# Reading the interface between a nanobody and a DUF1878 protein

The starting design is a 122-residue nanobody with no reliably modelled position on its target, a DUF1878 domain-containing protein from Bacillus sp. T33-2. All structures and binding effects here are computed, not measured.

Target sequence: MRGRGRGMNMGLEKLAEKIAMLEFHQKLLLQMISGNKDKFNKLIIQKAVTEKELTVINELCEKLSIELEEQKAEGFVHFHPLFEEFTDAIRHKLQPKETVHAMFDQGIFMPLMTEFKKYV

Starting nanobody: QVQLQESGGGLVQAGGSLRLSCAASGTISGIKTYGWYRQAPGKERELVASITRRGVTDYADSVKGRFTISRDNAKNTVYLQMNSLKPEDTAVYYCAVGPGYMWFGGSPPDYWGQGTQVTVSS

Predicted complex (target, then binder):
Amino acid sequence: MRGRGRGMNMGLEKLAEKIAMLEFHQKLLLQMISGNKDKFNKLIIQKAVTEKELTVINELCEKLSIELEEQKAEGFVHFHPLFEEFTDAIRHKLQPKETVHAMFDQGIFMPLMTEFKKYV
Amino acid sequence: QVQLQESGGGLVQAGGSLRLSCAASGTISGIKTYGWYRQAPGKERELVASITRRGVTDYADSVKGRFTISRDNAKNTVYLQMNSLKPEDTAVYYCAVGPGYMWFGGSPPDYWGQGTQVTVSS
Repeated sequence: MRGRGRGMNMGLEKLAEKIAMLEFHQKLLLQMISGNKDKFNKLIIQKAVTEKELTVINELCEKLSIELEEQKAEGFVHFHPLFEEFTDAIRHKLQPKETVHAMFDQGIFMPLMTEFKKYV
Repeated sequence: QVQLQESGGGLVQAGGSLRLSCAASGTISGIKTYGWYRQAPGKERELVASITRRGVTDYADSVKGRFTISRDNAKNTVYLQMNSLKPEDTAVYYCAVGPGYMWFGGSPPDYWGQGTQVTVSS
């Protein structure tokens, strides 16, 4: 037990060291990137959003974009319930105002983000 | 393994129209988003329009209202209708495919076509 526990601790320390190195390299790479077309990607990296979480966000935004167009066709002009659904999905890692601006600046889901900007 | 074949490019006078087509083949079940990119001489390749598998579209500001992206899922084909063409639209146009979450802002598509030249004369 002591030998296995110590070997596992050494493995965890080596993993922690590698993660720290990768985080440092990531920070350097982020400093090398400029421009508005990467704002959402930068935010995803900075807030440690996983690919699985990003997939969920994108599926939600696709659903909300379809609902937005349907509601516009029906004559709706206010879309706060869609915005609330969006913010509820992201708030565990992302702030709504920052995220909407980043997605808008990067050009992602533009009809949806144009409306969401009104609520941030 | 996805193959993309563009067609419909050519020479057109300013104010004219062209319709680009992109047929996808191979292992296409994983494709979530199609995009049209363009690259003018001396410029970086830029996203022009995208469409998700459910039909959600996005456009660059420079083409909004003039270009329309559409897809025919039965034919695995995406189209770009380009109206009111300007000399500034002169570029090689590329069809591209990839996941549905990182089309704008420099995230590269998974697969590219070979490109088709669009030339708009004044």

Residues are numbered sequentially along each chain, not by an antibody scheme. Substitutions are always in the binder, and each mutant is compared with its parent, the best design so far.

## D58I and G105K

D58I removes a negative charge from CDR2, and G105K adds a positive one to CDR3. Neither original residue has a known partner. How does the pair alter predicted recognition of the target?

Recognition worsens. The mutant has no dependable pose either, so contacts cannot explain the loss, and the parent stays.

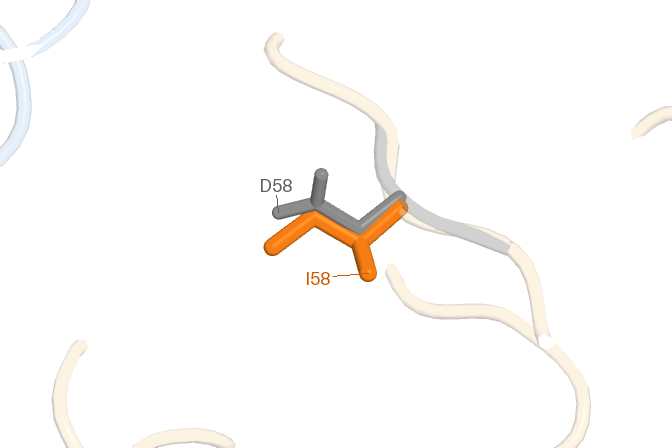
D58I, with no target residue near enough to draw; close-ups show old side chains in gray, new ones in orange and target residues in blue. Each close-up shows one of several predicted models, with close polar atoms joined by dashes; the text follows the consensus of the predictions, so the two can differ.

## G105M

G105M alone gives this CDR3 glycine, still without known contacts, a flexible hydrophobic side chain. Is the mutant predicted to be a poorer binder than the parent?

No, a roughly equivalent one. Its placement remains uncertain, and methionine is not adopted.

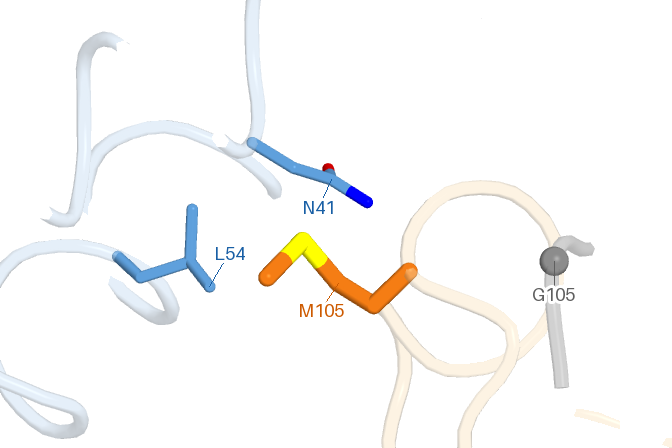
G105M beside target N41 and L54.

## Y101K and G105Q

In CDR3, Y101K trades an aromatic ring for a positive charge, and G105Q adds an amide. The old residues have no established contacts. Is the pair a predicted help, a hindrance, or neither?

A hindrance, and both are dropped. No clear pose emerges, and the cost cannot be assigned to either substitution.

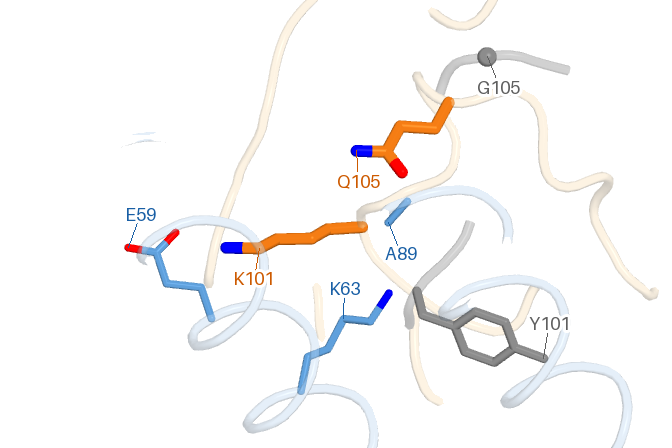
Y101K and G105Q with target E59, K63 and A89.

## R53Y

R53Y replaces a CDR2 arginine, whose partners are unknown, with an uncharged aromatic residue. What does it do to the computed strength of the complex?

It weakens the complex. With neither design reliably placed, the reason is unclear. Arginine stays.

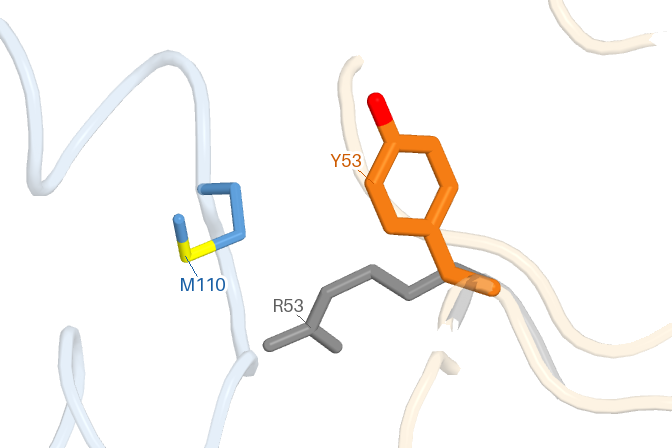
R53Y beside target M110.

## T52A

T52A strips the hydroxyl and a methyl group from a CDR2 threonine with no assigned contacts. How does it alter modelled recognition?

Recognition worsens, and threonine is retained. The pose is still unresolved, though the result suggests that something in the threonine side chain is useful.

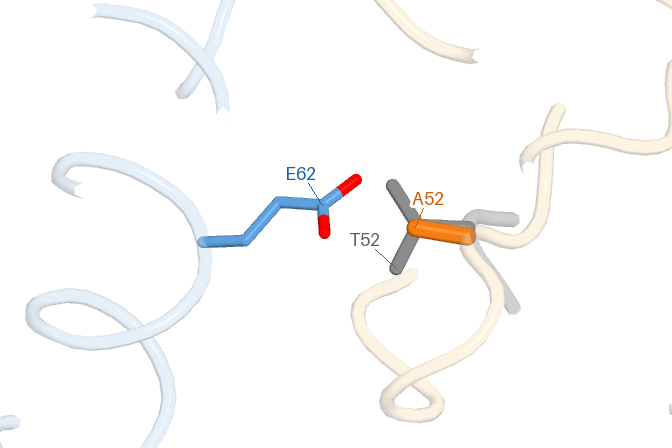
T52A beside target E62.

## V56L and M102I

V56L lengthens a hydrophobic side chain in CDR2, while M102I shortens and branches one in CDR3. Neither old residue has a defined partner. Is this mutant expected to bind more poorly than the parent?

No, it is a better predicted binder and becomes the parent. A credible pose appears, with binder L56 against target E62, S65, I66 and F109, while binder I102 makes no consistent contact. Leucine's reach toward the nonpolar I66 and F109 may help, but the substitutions come together, so neither can take the credit.

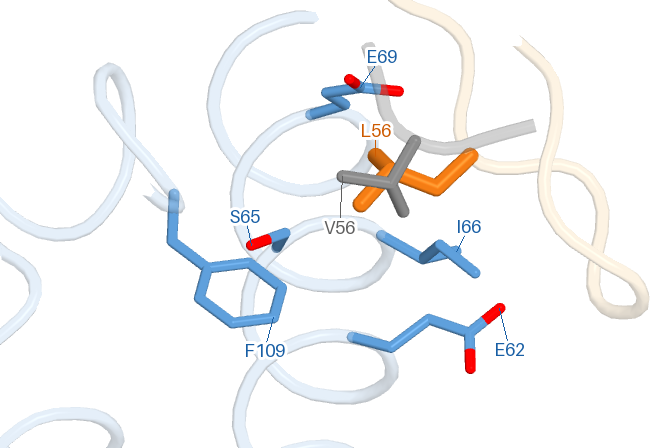
V56L among target E62, S65, I66, E69 and F109.

## G105D

Binder G105 only grazes target K37, Q106 and I108. G105D puts a carboxylate there. Does the prediction make this a help, a hindrance, or neither?

A major hindrance, so glycine stays. The defined pose is lost. Despite the nearby target lysine, a short, charged side chain may be costly to bury beside I108.

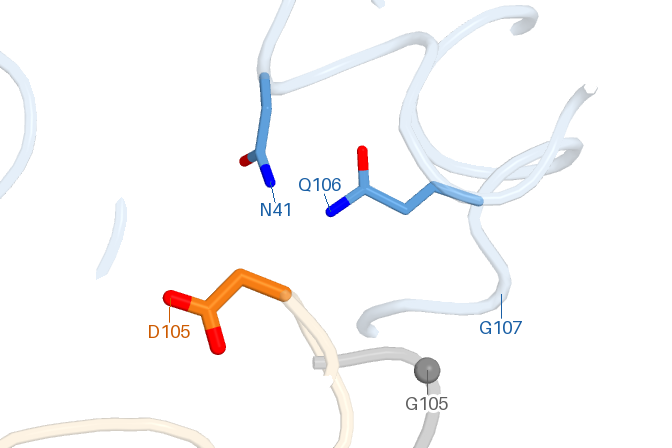
G105D near target N41, Q106 and G107.

## L56I

Binder L56 rests against target E62, S65, I66 and F109. L56I moves its branch point closer to the backbone. What happens to the predicted strength of the complex?

It falls sharply, and the binder can no longer be placed reliably. The two residues are equally large and similarly hydrophobic, so shape probably matters here. Leucine is kept.

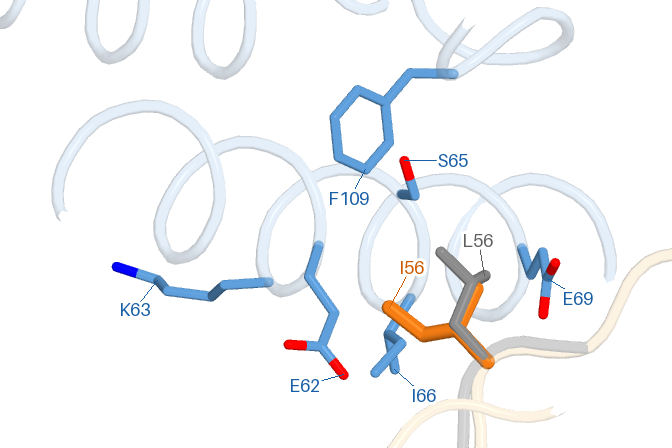
L56I among target E62, K63, S65, I66, E69 and F109.

## R54W

Binder R54, in CDR2, lies against target E62 and forms a backbone hydrogen bond with it. R54W introduces a broad, neutral ring system. How does it alter predicted recognition?

Recognition becomes much worse, with no settled pose, and arginine remains. A flexible, positive side chain probably suits the acidic surface around target E59 and E62 better than a rigid aromatic one.

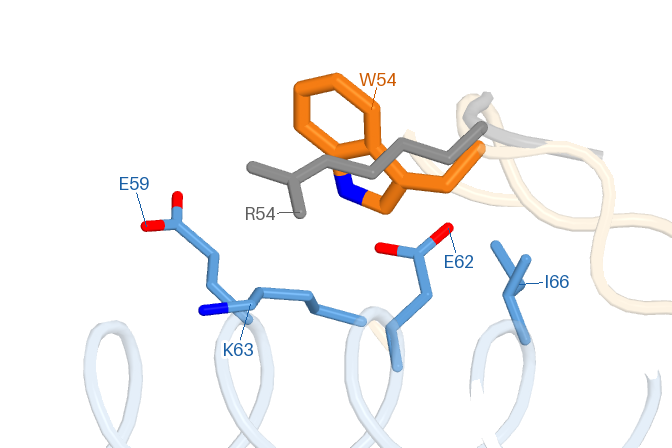
R54W near target E59, E62, K63 and I66.

## T52H

Binder T52 touches target E62 and hydrogen-bonds to it. T52H substitutes a larger ring that can also form hydrogen bonds. Is the mutant a poorer binder in the model?

Yes, far poorer, and it is discarded. Its pose is uncertain. Histidine may be too bulky to meet the glutamate as threonine does.

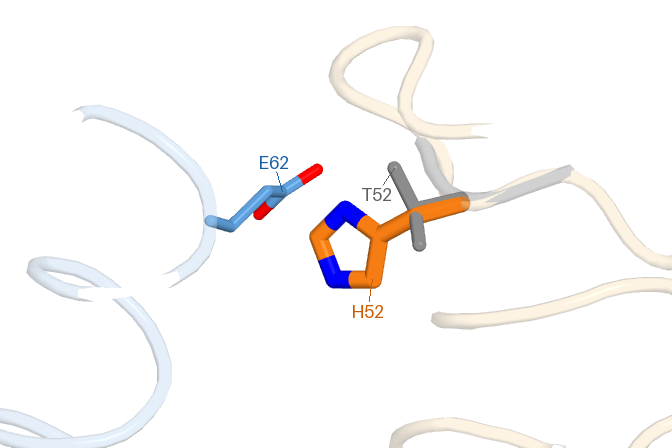
T52H beside target E62.

## R54Y and G105M

R54Y replaces the arginine that contacts target E62 and shares a backbone hydrogen bond with it. G105M enlarges the glycine that skims target K37, Q106 and I108. Is the combination a predicted help, a hindrance, or neither?

A severe hindrance, leaving no trustworthy pose, and neither substitution is kept. The resemblance to R54W casts suspicion on the arginine's replacement, but this mutant cannot separate the two effects.

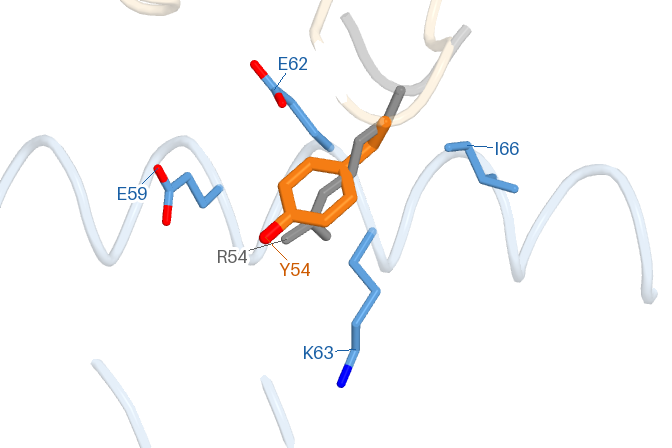
R54Y near target E59, E62, K63 and I66.

## T52P

T52P replaces the threonine that touches and hydrogen-bonds to target E62 with a ring closed onto the backbone. What does it do to the computed strength of the complex?

It weakens the complex greatly, and the pose becomes undefined. Proline cannot donate a hydrogen bond and may also distort CDR2. The parent stands.

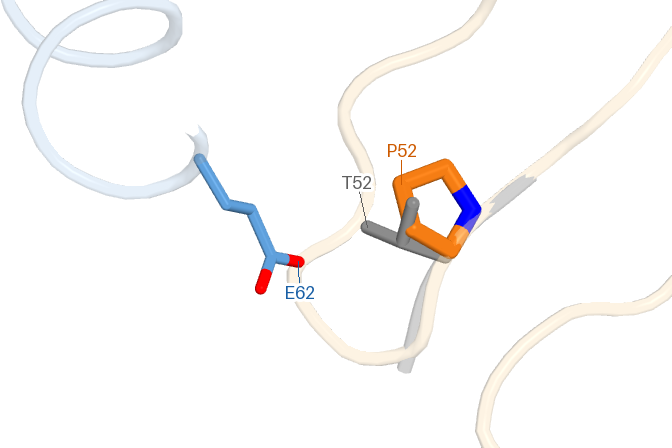
T52P beside target E62.

## G106L

Binder G106, in CDR3, has no lasting contact with the target. G106L gives it a branched hydrophobic side chain. How does this alter predicted recognition?

Recognition improves, and this mutant becomes the parent. Binder L106 nestles against target F40, N41 and I44 and makes a backbone hydrogen bond with N41. It probably covers a largely nonpolar patch that glycine leaves bare.

The pose also shifts. Binder R54 loses its backbone hydrogen bond with target E62 but gains a salt bridge to E59. Binder Y101 exchanges packing against target N58 and E59 for backbone hydrogen bonds with N58 and E62. Some of the benefit may come from this rearrangement.

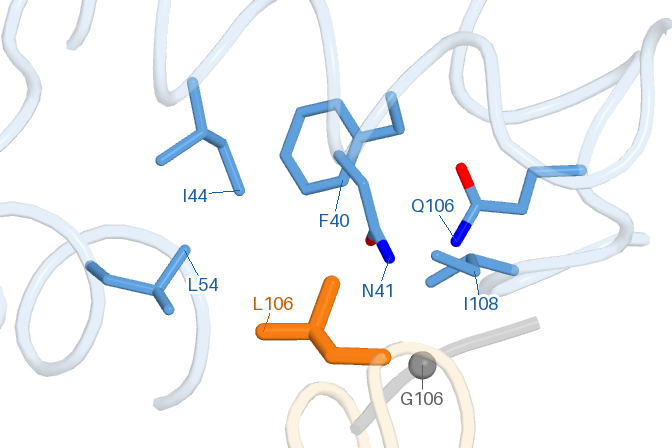
G106L among target F40, N41, I44, L54, Q106 and I108.

## L56I and Y101F

L56I reshapes the leucine now touching target S65, I66 and F109. Y101F removes the hydroxyl from a tyrosine that lies against target I108 and F109 and makes backbone hydrogen bonds with N58 and E62. Is the mutant predicted to bind more poorly than the parent?

Yes, much more poorly, and without a reliable pose. Both are rejected. L56I alone was very damaging in the previous parent, so this says little about the tyrosine hydroxyl.

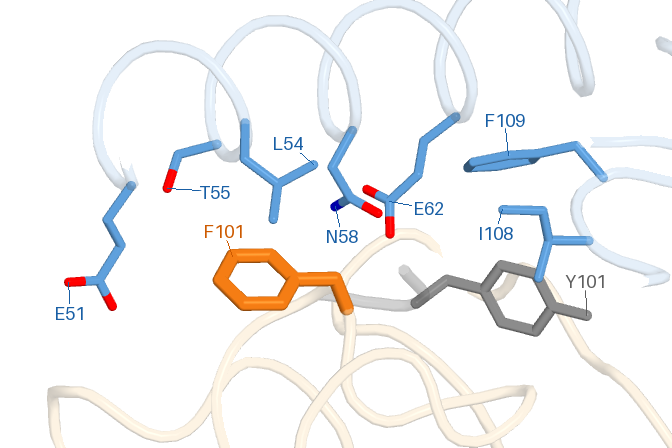
Y101F among target E51, L54, T55, N58, E62, I108 and F109.

## I102M

In this parent, binder I102 contacts target L54, I57, N58 and F109, with a backbone hydrogen bond to N58. I102M restores the starting methionine. Is that a predicted help, a hindrance, or neither?

A hindrance, so isoleucine stays. Methionine holds no steady contact, and neighbouring binder W103 loses its hydrogen bond to target E51 and its packing against E51 and L54. The stiffer isoleucine probably both fits this nonpolar patch and helps position the tryptophan.

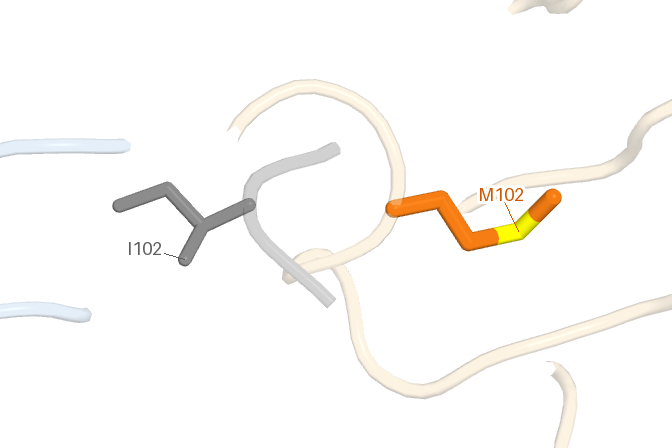
I102M, with no target residue near enough to draw.

## G105M

Binder G105 now makes a backbone hydrogen bond with target Q106. G105M adds a long, nonpolar side chain to it. What does this do to the predicted strength of the complex?

It strengthens the complex greatly, making this the new parent. M105 keeps the hydrogen bond and also lies against target I108. The same substitution made little difference in the starting design, which suggests that methionine pays off only when the surrounding loop holds it beside that hydrophobic partner.

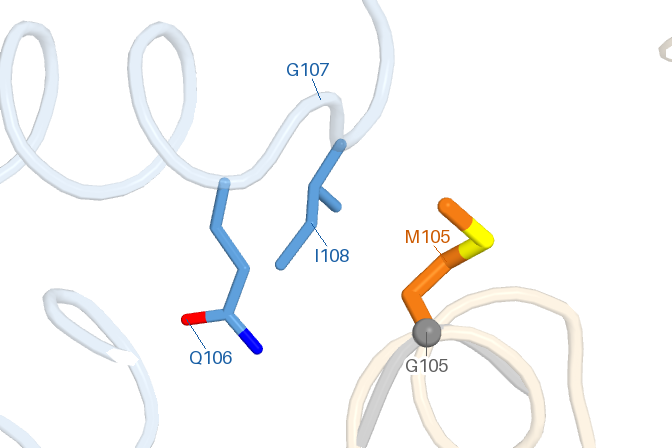
G105M beside target Q106, G107 and I108.

## K32N and T52N

Binder K32, in CDR1, forms a salt bridge with target E59, and binder T52 rests against target E62. Both become asparagine. How does this alter modelled recognition?

Recognition is far worse, and the parent is retained. Both asparagines hydrogen-bond to target E62, and N52 still lies against it, but the lysine's salt bridge is gone. Binder R54 also loses its salt bridge to E59 and its contact with E62, while binder L56 leaves target F109. Neutral hydrogen bonds seem a poor exchange for these interactions, though each substitution's share is unknown.

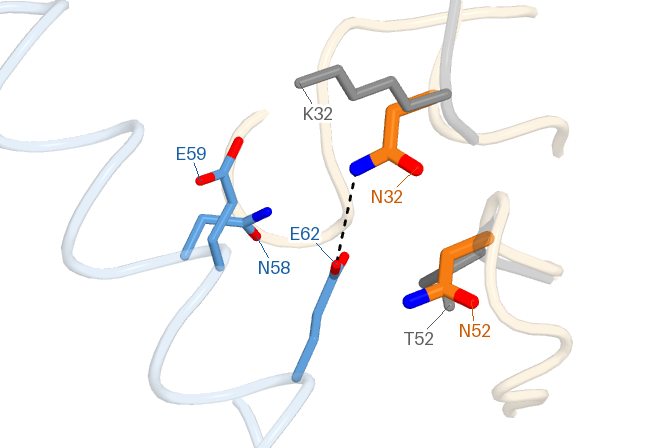
T52N and K32N near target N58, E59 and E62.

## T52I

Binder T52 sits against target E62. T52I keeps its branching but replaces the hydroxyl with an ethyl group. Is the mutant expected to be a poorer binder than the parent?

Yes, far poorer, so threonine stays. I52 still touches target E62, but binder R54 and L56 both lose contact with that glutamate, and the salt bridge from R54 to target E59 breaks. The larger, nonpolar side chain probably displaces its CDR2 neighbours.

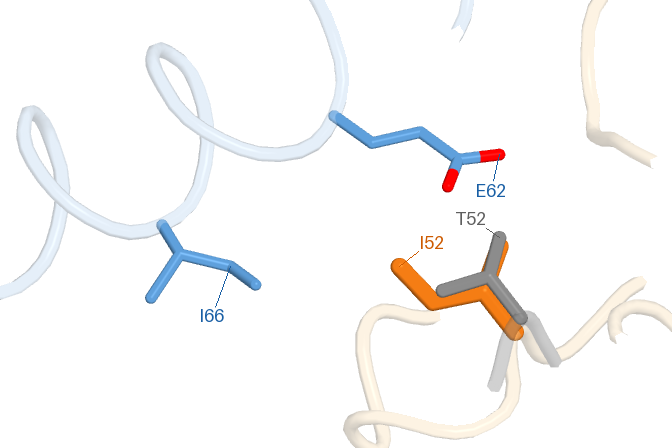
T52I near target E62 and I66.

## What this target wants from a binder

The best design carries V56L, M102I, G105M and G106L. It is predicted to bind far better than the starting nanobody, through a confidently modelled interface.

Final nanobody: QVQLQESGGGLVQAGGSLRLSCAASGTISGIKTYGWYRQAPGKERELVASITRRGLTDYADSVKGRFTISRDNAKNTVYLQMNSLKPEDTAVYYCAVGPGYIWFMLSPPDYWGQGTQVTVSS

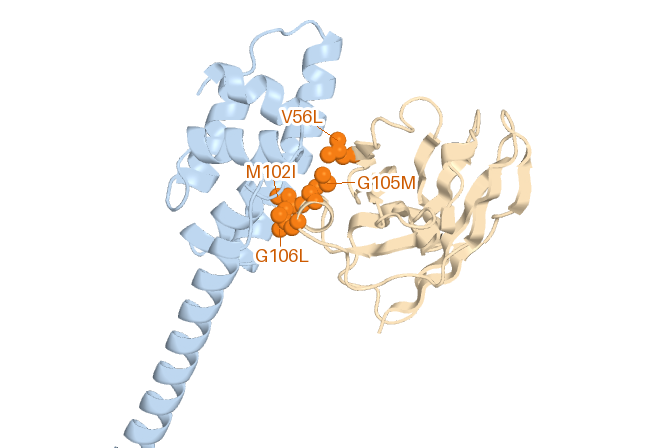
The final complex, with the target in pale blue, the binder in pale orange and side chains that differ from the start as orange spheres.

The predictions favor positive side chains facing the target's acidic helical surface. Binder K32 and R54 both pair with target E59, and R54 also touches E62 and I66. Beside them, binder position 52 prefers a small, polar threonine against target E62, and position 56 prefers leucine against E62, S65, I66 and F109.

In CDR3, they favor hydrophobic side chains supported by backbone hydrogen bonds. Binder I102 meets target L54, N58 and F109, M105 lies on I108, and L106 covers F40, N41 and I44. Binder Y101 contacts target I108 and F109, while binder W103 spans E51, L54, T55 and N58 and hydrogen-bonds to E51, although neither aromatic residue is tested alone.

The predictions argue against aromatic residues at binder position 54, every replacement tried at 52, aspartate at 105, isoleucine at 56 and methionine at 102. At those last two positions, hydrophobicity alone appears insufficient, and the side chain also needs a shape that fits.